# Single-residue edits to a nanobody designed against a bacterial YlxP-like protein

Target, a bacterial YlxP-like protein: MLLGILKVELFFPENGSLKEKRYYLRSIKDKIKANFNVSVAEIDHHDLWQRSQMAIVCVGAERSIVEETLAKVRNFFDRNYPEFIIGMSLDYLKV

Starting nanobody, numbered sequentially along the chain: QVQLVETGGGLVQTGGSLRLSCKASGRTFSIPAMGWFRQAPGKERDFVAKILWFGRYTTYADSVKGRFTISRDNASNMVYLLMNNLKPEDTAVYYCAAQKNSWPGLLEPSDFDYWGQGTQVTVSS

In silico complex, binder last:
Amino acid sequence: MLLGILKVELFFPENGSLKEKRYYLRSIKDKIKANFNVSVAEIDHHDLWQRSQMAIVCVGAERSIVEETLAKVRNFFDRNYPEFIIGMSLDYLKV
Amino acid sequence: QVQLVETGGGLVQTGGSLRLSCKASGRTFSIPAMGWFRQAPGKERDFVAKILWFGRYTTYADSVKGRFTISRDNASNMVYLLMNNLKPEDTAVYYCAAQKNSWPGLLEPSDFDYWGQGTQVTVSS
Repeated sequence: MLLGILKVELFFPENGSLKEKRYYLRSIKDKIKANFNVSVAEIDHHDLWQRSQMAIVCVGAERSIVEETLAKVRNFFDRNYPEFIIGMSLDYLKV
Repeated sequence: QVQLVETGGGLVQTGGSLRLSCKASGRTFSIPAMGWFRQAPGKERDFVAKILWFGRYTTYADSVKGRFTISRDNASNMVYLLMNNLKPEDTAVYYCAAQKNSWPGLLEPSDFDYWGQGTQVTVSS
């Protein structure tokens, strides 16, 4: 069984409040959950107006399916939020 | 396993331009970022520029801002370094590098996991 972990660092240069950031993040999380079989959460920078680190996690029996799913999520970020992405990592763990 | 191959090095006059290319191959889907470093004779390997494979984020060393441009072509797995207004102090071996974990501020050679063999750039007066 394979666990894939995509982390994305986001920067919102024109955002002026935590409430505004939470609105953006809710919209992003809802779209990801609606389109991909993954878990998604903010995992860092909760108290910062302009930054967020999100984790997207996929579990599966086959590496190729887990890799394909997370590649689609990366493409989703690239298509819809390219100006906000400032960092990224991708890890796989056998469990 | 990722392989990186640089091309485009050479001799150029002061004030001239040169474009370096880096072809990435192998398991590149897990590589979020690519960059360029350079090493002058007797000096340490210094950061030049970094680009994410996704999004629009780029960063540059202060010494090259406004003169160098890093870019990419995802379809061909290519990263480029366009170097304008070259100076003798830009003379170095230029290395392409790849980073498995890319966060702001990870700009040291030890933060990069894969390296090319390097291409020589010589800027004459």

All structures and effects on binding were computed, and none was measured by experiment.

Trial 1. The predicted effect of K100R on binding, judged against the starting design, was neutral. Lysine and arginine at this CDR3 position both only grazed target strand residues M88, S89 and L90, so the exchange probably had little to act on. Elsewhere, the salt bridge between binder R27 and target E67 was lost. The starting design remained the parent sequence.

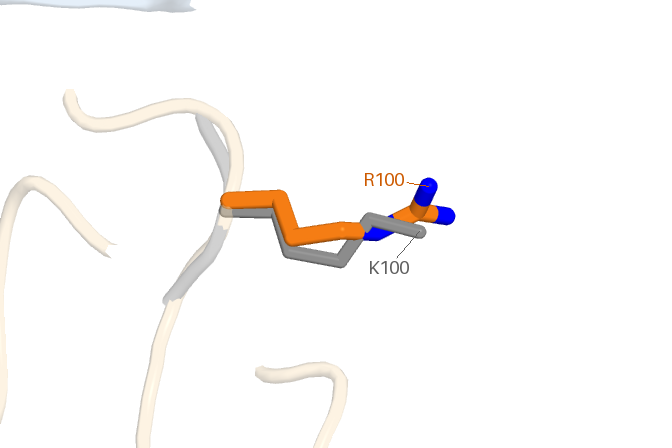
K100R, with the old side chain in gray and the new one in orange; target residues, blue in close-ups, are too distant to be drawn here. Each close-up shows one of several predicted models, with close polar atoms joined by dashes; only those that persist from model to model count as bonds in the text.

Trial 2. The W103F form of the binder was predicted to grip the target more tightly, and it became the parent sequence. The CDR3 tryptophan had rested across target strand residues K7, E9, Q53, G87, M88 and S89. Phenylalanine kept all of these except S89. No contact was added to explain the gain, although the smaller ring may have fitted the strand surface more comfortably.

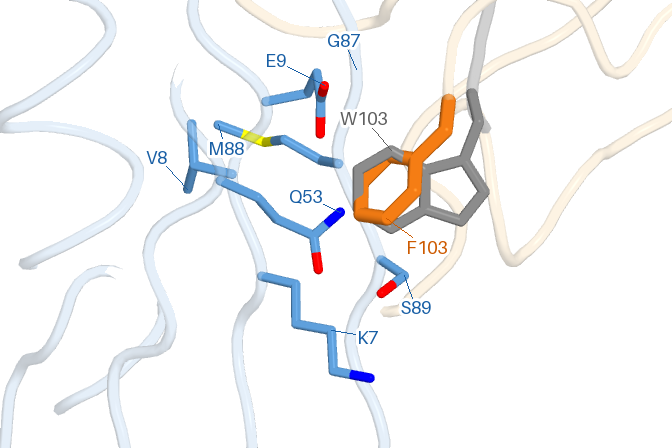
W103F with target residues K7, V8, E9, Q53, G87, M88 and S89.

Trial 3. The binder was changed by Y57I, and predicted binding was impaired. Both tyrosine and isoleucine at this CDR2 position lay against target I86, so the contacts did not explain the loss. A short, β-branched side chain may have covered that residue less well. The edit was discarded.

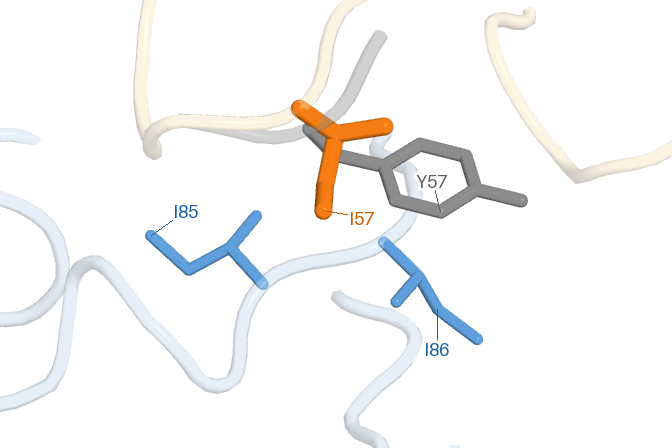
Y57I with target residues I85 and I86.

Trial 4. Relative to the parent sequence, L52I was predicted to strongly disfavor complex formation and was not kept. Isoleucine met target I85 and I86, as the CDR2 leucine had. Because the two are isomers of similar hydrophobicity, the result suggested that shape mattered here, with branching next to the backbone poorly accommodated.

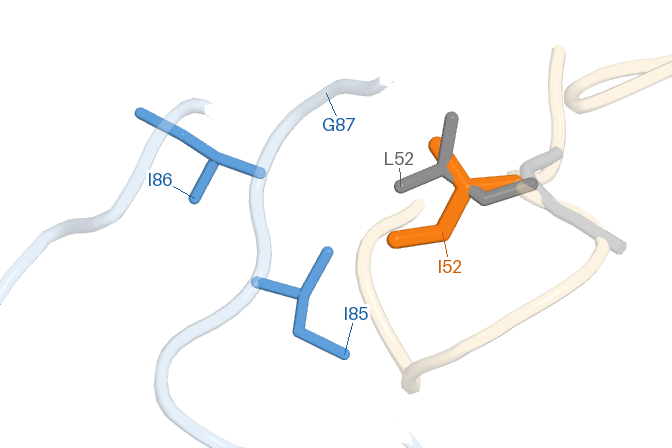
L52I with target residues I85, I86 and G87.

Trial 5. The effect of S102K, judged against the parent sequence, was a large reduction in predicted binding. The CDR3 serine had hydrogen-bonded to the backbone of target M88 through both its own backbone and its hydroxyl group. The variant could not be placed reliably on the target. A long, charged side chain probably could not reproduce so close an approach to the strand, and serine was retained.

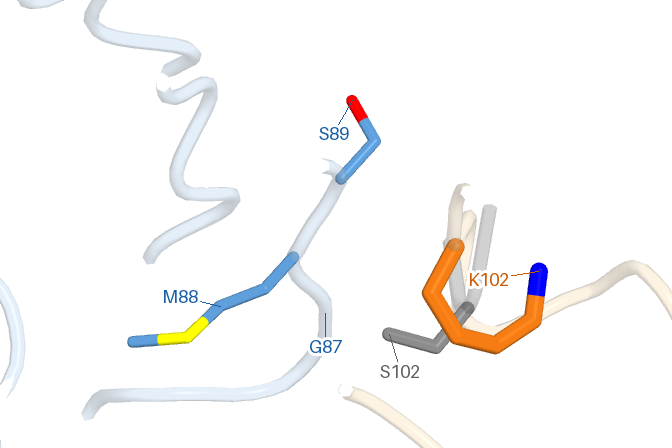
S102K, overlaid on the parent's pose, with target residues G87, M88 and S89.

Trial 6. The K100H form was predicted to hold the target about as tightly as the parent sequence and was not adopted. Histidine, like lysine and arginine, only brushed target M88, S89 and L90. This CDR3 position appeared to be peripheral, with little preference among the three.

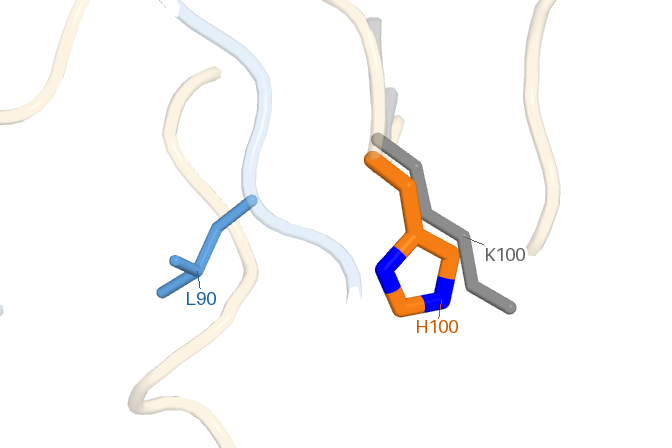
K100H with target residue L90.

Trial 7. The binder was changed by P32N, and an enhancement of predicted binding followed. The CDR1 proline had lain against target M88. Asparagine preserved that contact and added a hydrogen bond to R74 on a target helix, while binder L52 gained a contact with target G87. An amide oxygen is a good acceptor for arginine, so the new bond plausibly contributed. The edit was carried forward with W103F.

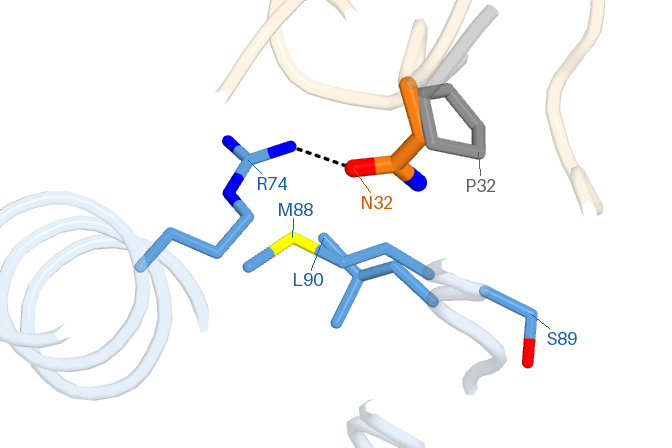
P32N with target residues R74, M88, S89 and L90.

Trial 8. Relative to the parent sequence, R56T seemed to leave modelled complex formation unaffected. The CDR2 arginine had leaned on target P82 and shared a backbone-to-backbone hydrogen bond with it. Threonine kept the bond but gave up the packing, which was evidently worth little. The parent sequence was unchanged.

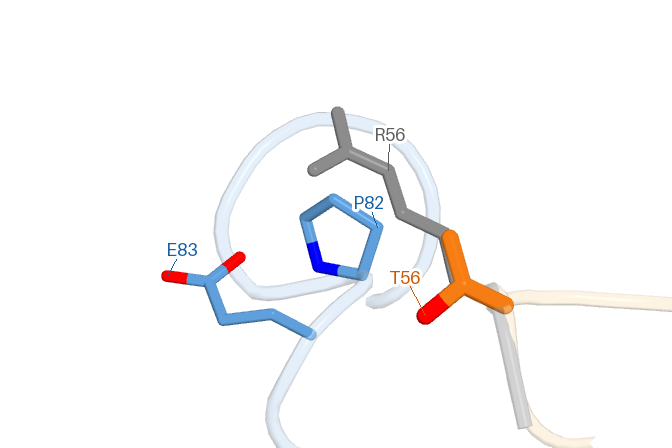
R56T with target residues P82 and E83.

Trial 9. The computed effect of I31D on binding was a large reduction, and the edit was rejected. The CDR1 isoleucine had made only glancing contact with target R74, and the variant had no dependable bound structure, so the contacts left the loss unexplained. Aspartate might have been costly to desolvate or might have altered the loop, outweighing any attraction to the arginine.

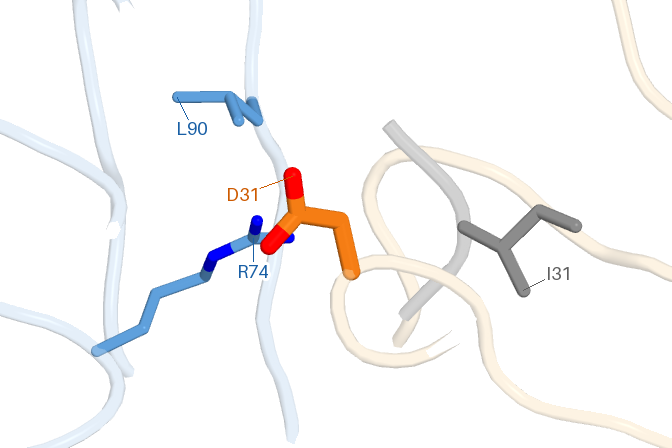
I31D, overlaid on the parent's pose, with target residues R74 and L90.

Trial 10. The Y57K form was predicted to bind the target more tightly, and the edit joined W103F and P32N in the parent sequence. Lysine kept the CDR2 tyrosine's contact with target I86, while binder L52 lost its contact with target G87. Neither observation accounted for the gain. The flexible methylene chain of lysine may have settled against target I86 better than either tyrosine or isoleucine, leaving its charge in solvent.

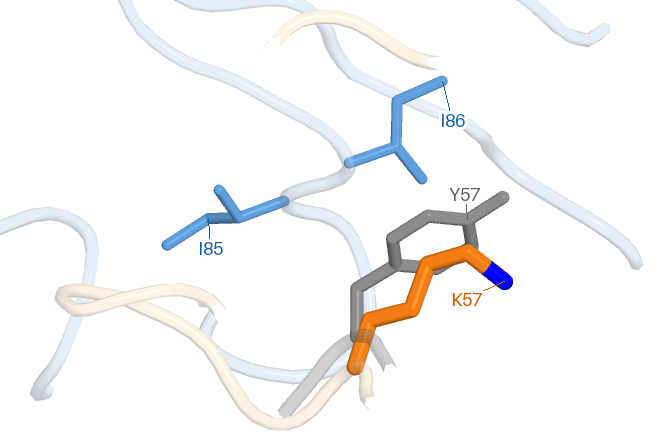
Y57K with target residues I85 and I86.

Trial 11. The binder was altered by N101H, and predicted binding weakened. Histidine kept the CDR3 asparagine's packing against target S89 and added a hydrogen bond to it, and binder R56 gained a contact with target E83. However, binder S102 lost its side-chain hydrogen bond to the target M88 backbone, and binder F103 lost contact with target K7 and Q53. The larger ring appeared to cost its neighbors more than it gained, and asparagine was retained.

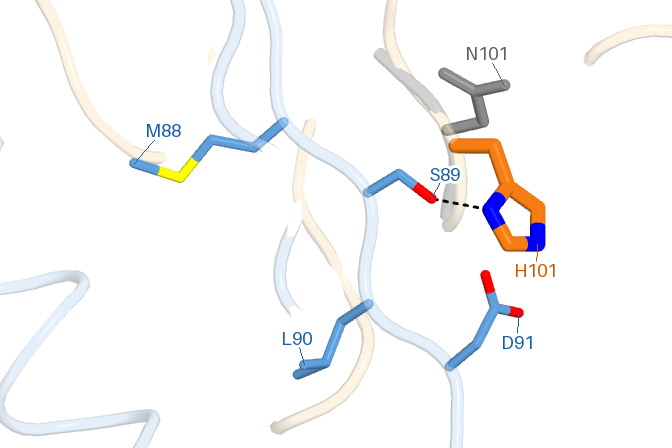
N101H with target residues M88, S89, L90 and D91.

Trial 12. Relative to the parent sequence, which now carried K57, R56T again left predicted complex formation essentially unchanged. This time the CDR2 threonine kept the packing against target P82 and lost the backbone hydrogen bond, the reverse of trial 8. Either contact thus seemed dispensable when the other remained. Arginine stayed in place.

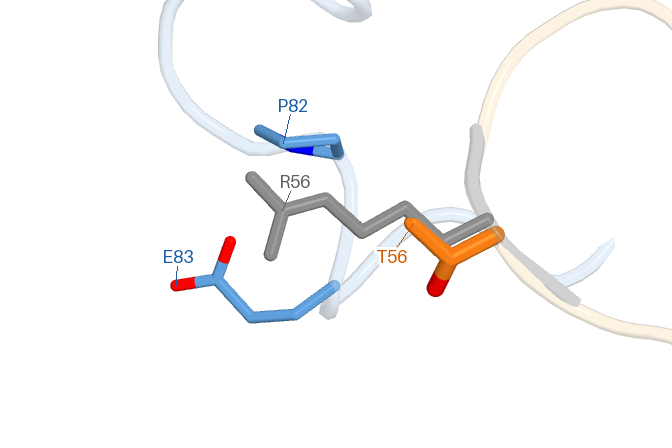
R56T with target residues P82 and E83.

Trial 13. The predicted effect of F29S, judged against the parent sequence, was neutral. By this stage the CDR1 phenylalanine lay against target helix residues E67, A71 and R74 and strand residues L90 and Y92. Serine packed only against target E67, but it also hydrogen-bonded to that residue and kept the backbone hydrogen bond to target R74. The new polar contact may have offset the lost packing. The edit was not carried forward.

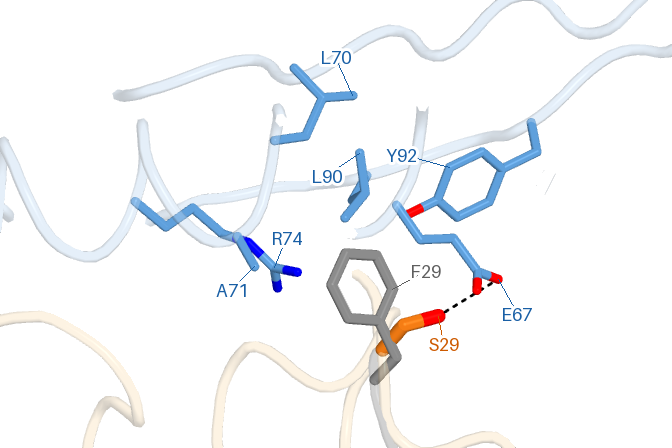
F29S with target residues E67, L70, A71, R74, L90 and Y92.

Trial 14. The S30N form was expected to grip the target about as tightly as the parent sequence and was not kept. The CDR1 serine had made no consistent contact with the target. Asparagine just reached target R74, L90 and Y92, apparently too lightly to matter.

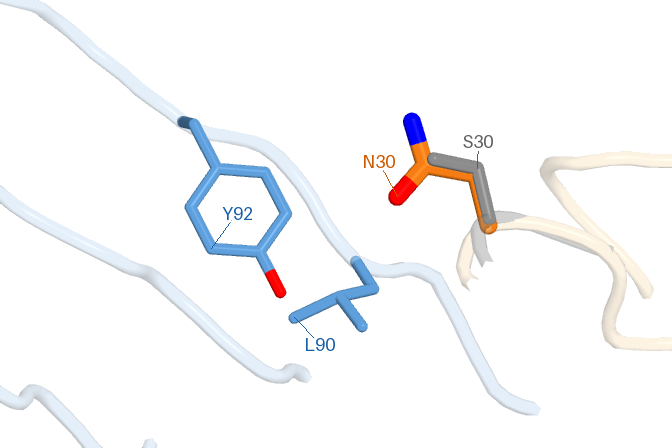
S30N with target residues L90 and Y92.

Trial 15. The binder was changed by F54L, and what followed was an impairment of modelled binding. The CDR2 phenylalanine had bridged target helix residues R74 and D78 and strand residue M88, whereas leucine reached only the helix. Binder F29 also stopped packing against target R74, which gained a hydrogen bond to the backbone of binder I31. An aromatic face suits both arginine and methionine, and its removal was a plausible cause. The edit was dropped.

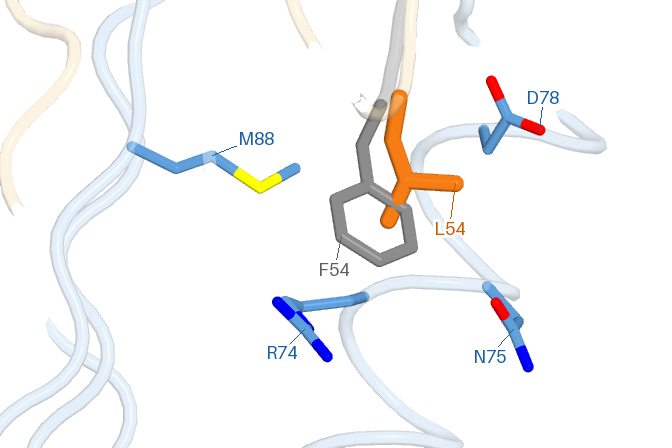
F54L with target residues R74, N75, D78 and M88.

Trial 16. Relative to the parent sequence, G55K was computed to disfavor complex formation severely. The backbone of the CDR2 glycine had hydrogen-bonded to target D78, and no trustworthy placement was obtained for the variant. Although lysine could in principle pair with aspartate, the loop probably needed the compactness or backbone freedom of glycine, which was retained.

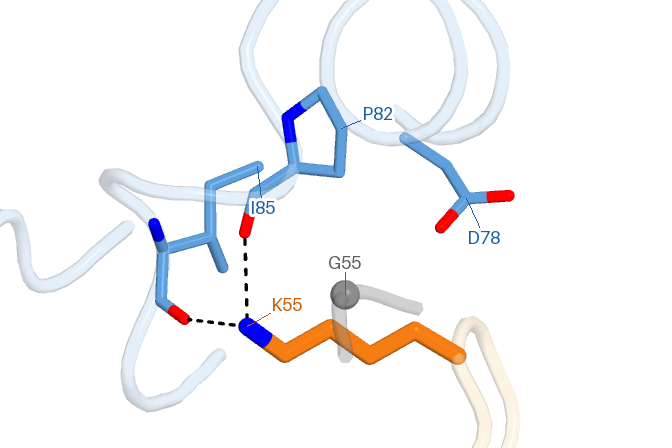
G55K with target residues D78, P82 and I85.

Trial 17. The effect of P104Y on predicted binding was neutral. The CDR3 proline had sat against target I86, whereas tyrosine skimmed target E9, R51 and I86. Broader but lighter contact may have compensated for the closer packing of proline. The parent sequence was left as it was.

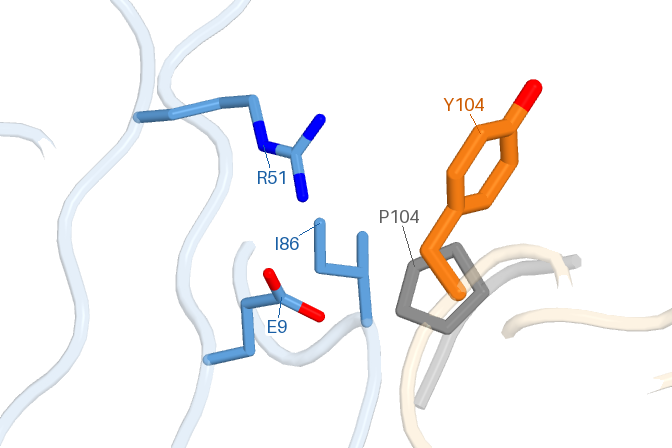
P104Y with target residues E9, R51 and I86.

Trial 18. The F54I form was predicted to hold the target less tightly and was discarded. Unlike leucine, isoleucine at this CDR2 position kept contact with target M88 as well as R74 and D78. Once again, target R74 lost its packing with binder F29 and gained a hydrogen bond to the binder I31 backbone. Loss of the methionine contact therefore could not explain both results, and the missing aromatic ring or the accompanying rearrangement was the likelier cause.

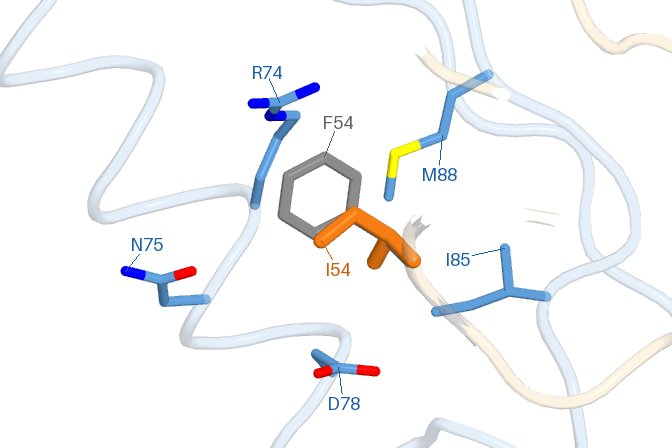
F54I with target residues R74, N75, D78, I85 and M88.

Trial 19. The binder was changed by L52N, and predicted binding was greatly impaired. The CDR2 leucine had packed against target I85 and I86, while the position of the variant on the target was uncertain. A polar amide was probably a poor partner for these aliphatic residues. Together with L52I, this suggested that both hydrophobicity and shape mattered, and leucine was kept.

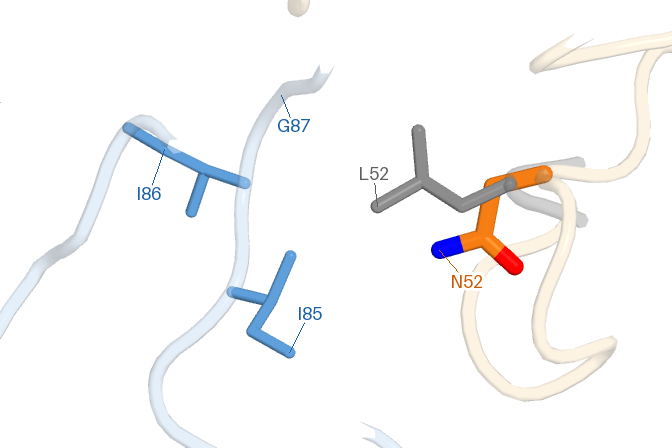
L52N with target residues I85, I86 and G87.

The best design overall was P32N+Y57K+W103F, which had a confidently modelled interface and was predicted to bind far better than the starting design.

Final sequence: QVQLVETGGGLVQTGGSLRLSCKASGRTFSINAMGWFRQAPGKERDFVAKILWFGRKTTYADSVKGRFTISRDNASNMVYLLMNNLKPEDTAVYYCAAQKNSFPGLLEPSDFDYWGQGTQVTVSS

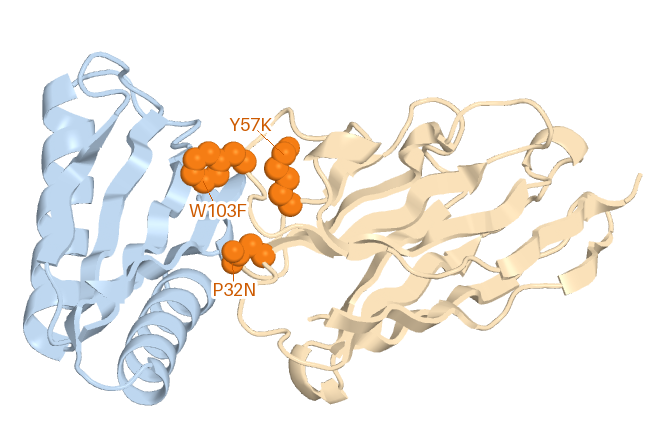
The final complex, with the target in pale blue, the binder in pale orange and the side chains of P32N+Y57K+W103F as orange spheres.

Taken together, the predictions favored a binder that spanned the target strand from I86 to L90 and the helical surface bearing R74 and D78. In CDR3, they favored a small hydroxyl side chain, S102, bonded to the target M88 backbone, with asparagine preferred to histidine at binder position 101 and phenylalanine to tryptophan at 103. In CDR2, they favored L52 against target I85 and I86, an aromatic F54 between helix and strand, G55 beside target D78, and a long, flexible K57 over target I86. In CDR1, they favored an amide, N32, able to hydrogen-bond to target R74 while touching target M88. The substitutions tried at binder positions 29, 30, 56, 100 and 104 made little predicted difference.

The predictions weighed most heavily against aspartate at binder position 31, lysine at 55 or 102, and isoleucine or asparagine at 52. They also disfavored aliphatic replacements at 54, isoleucine at 57, and a new hydrogen bond at 101 that came at the expense of neighboring CDR3 contacts.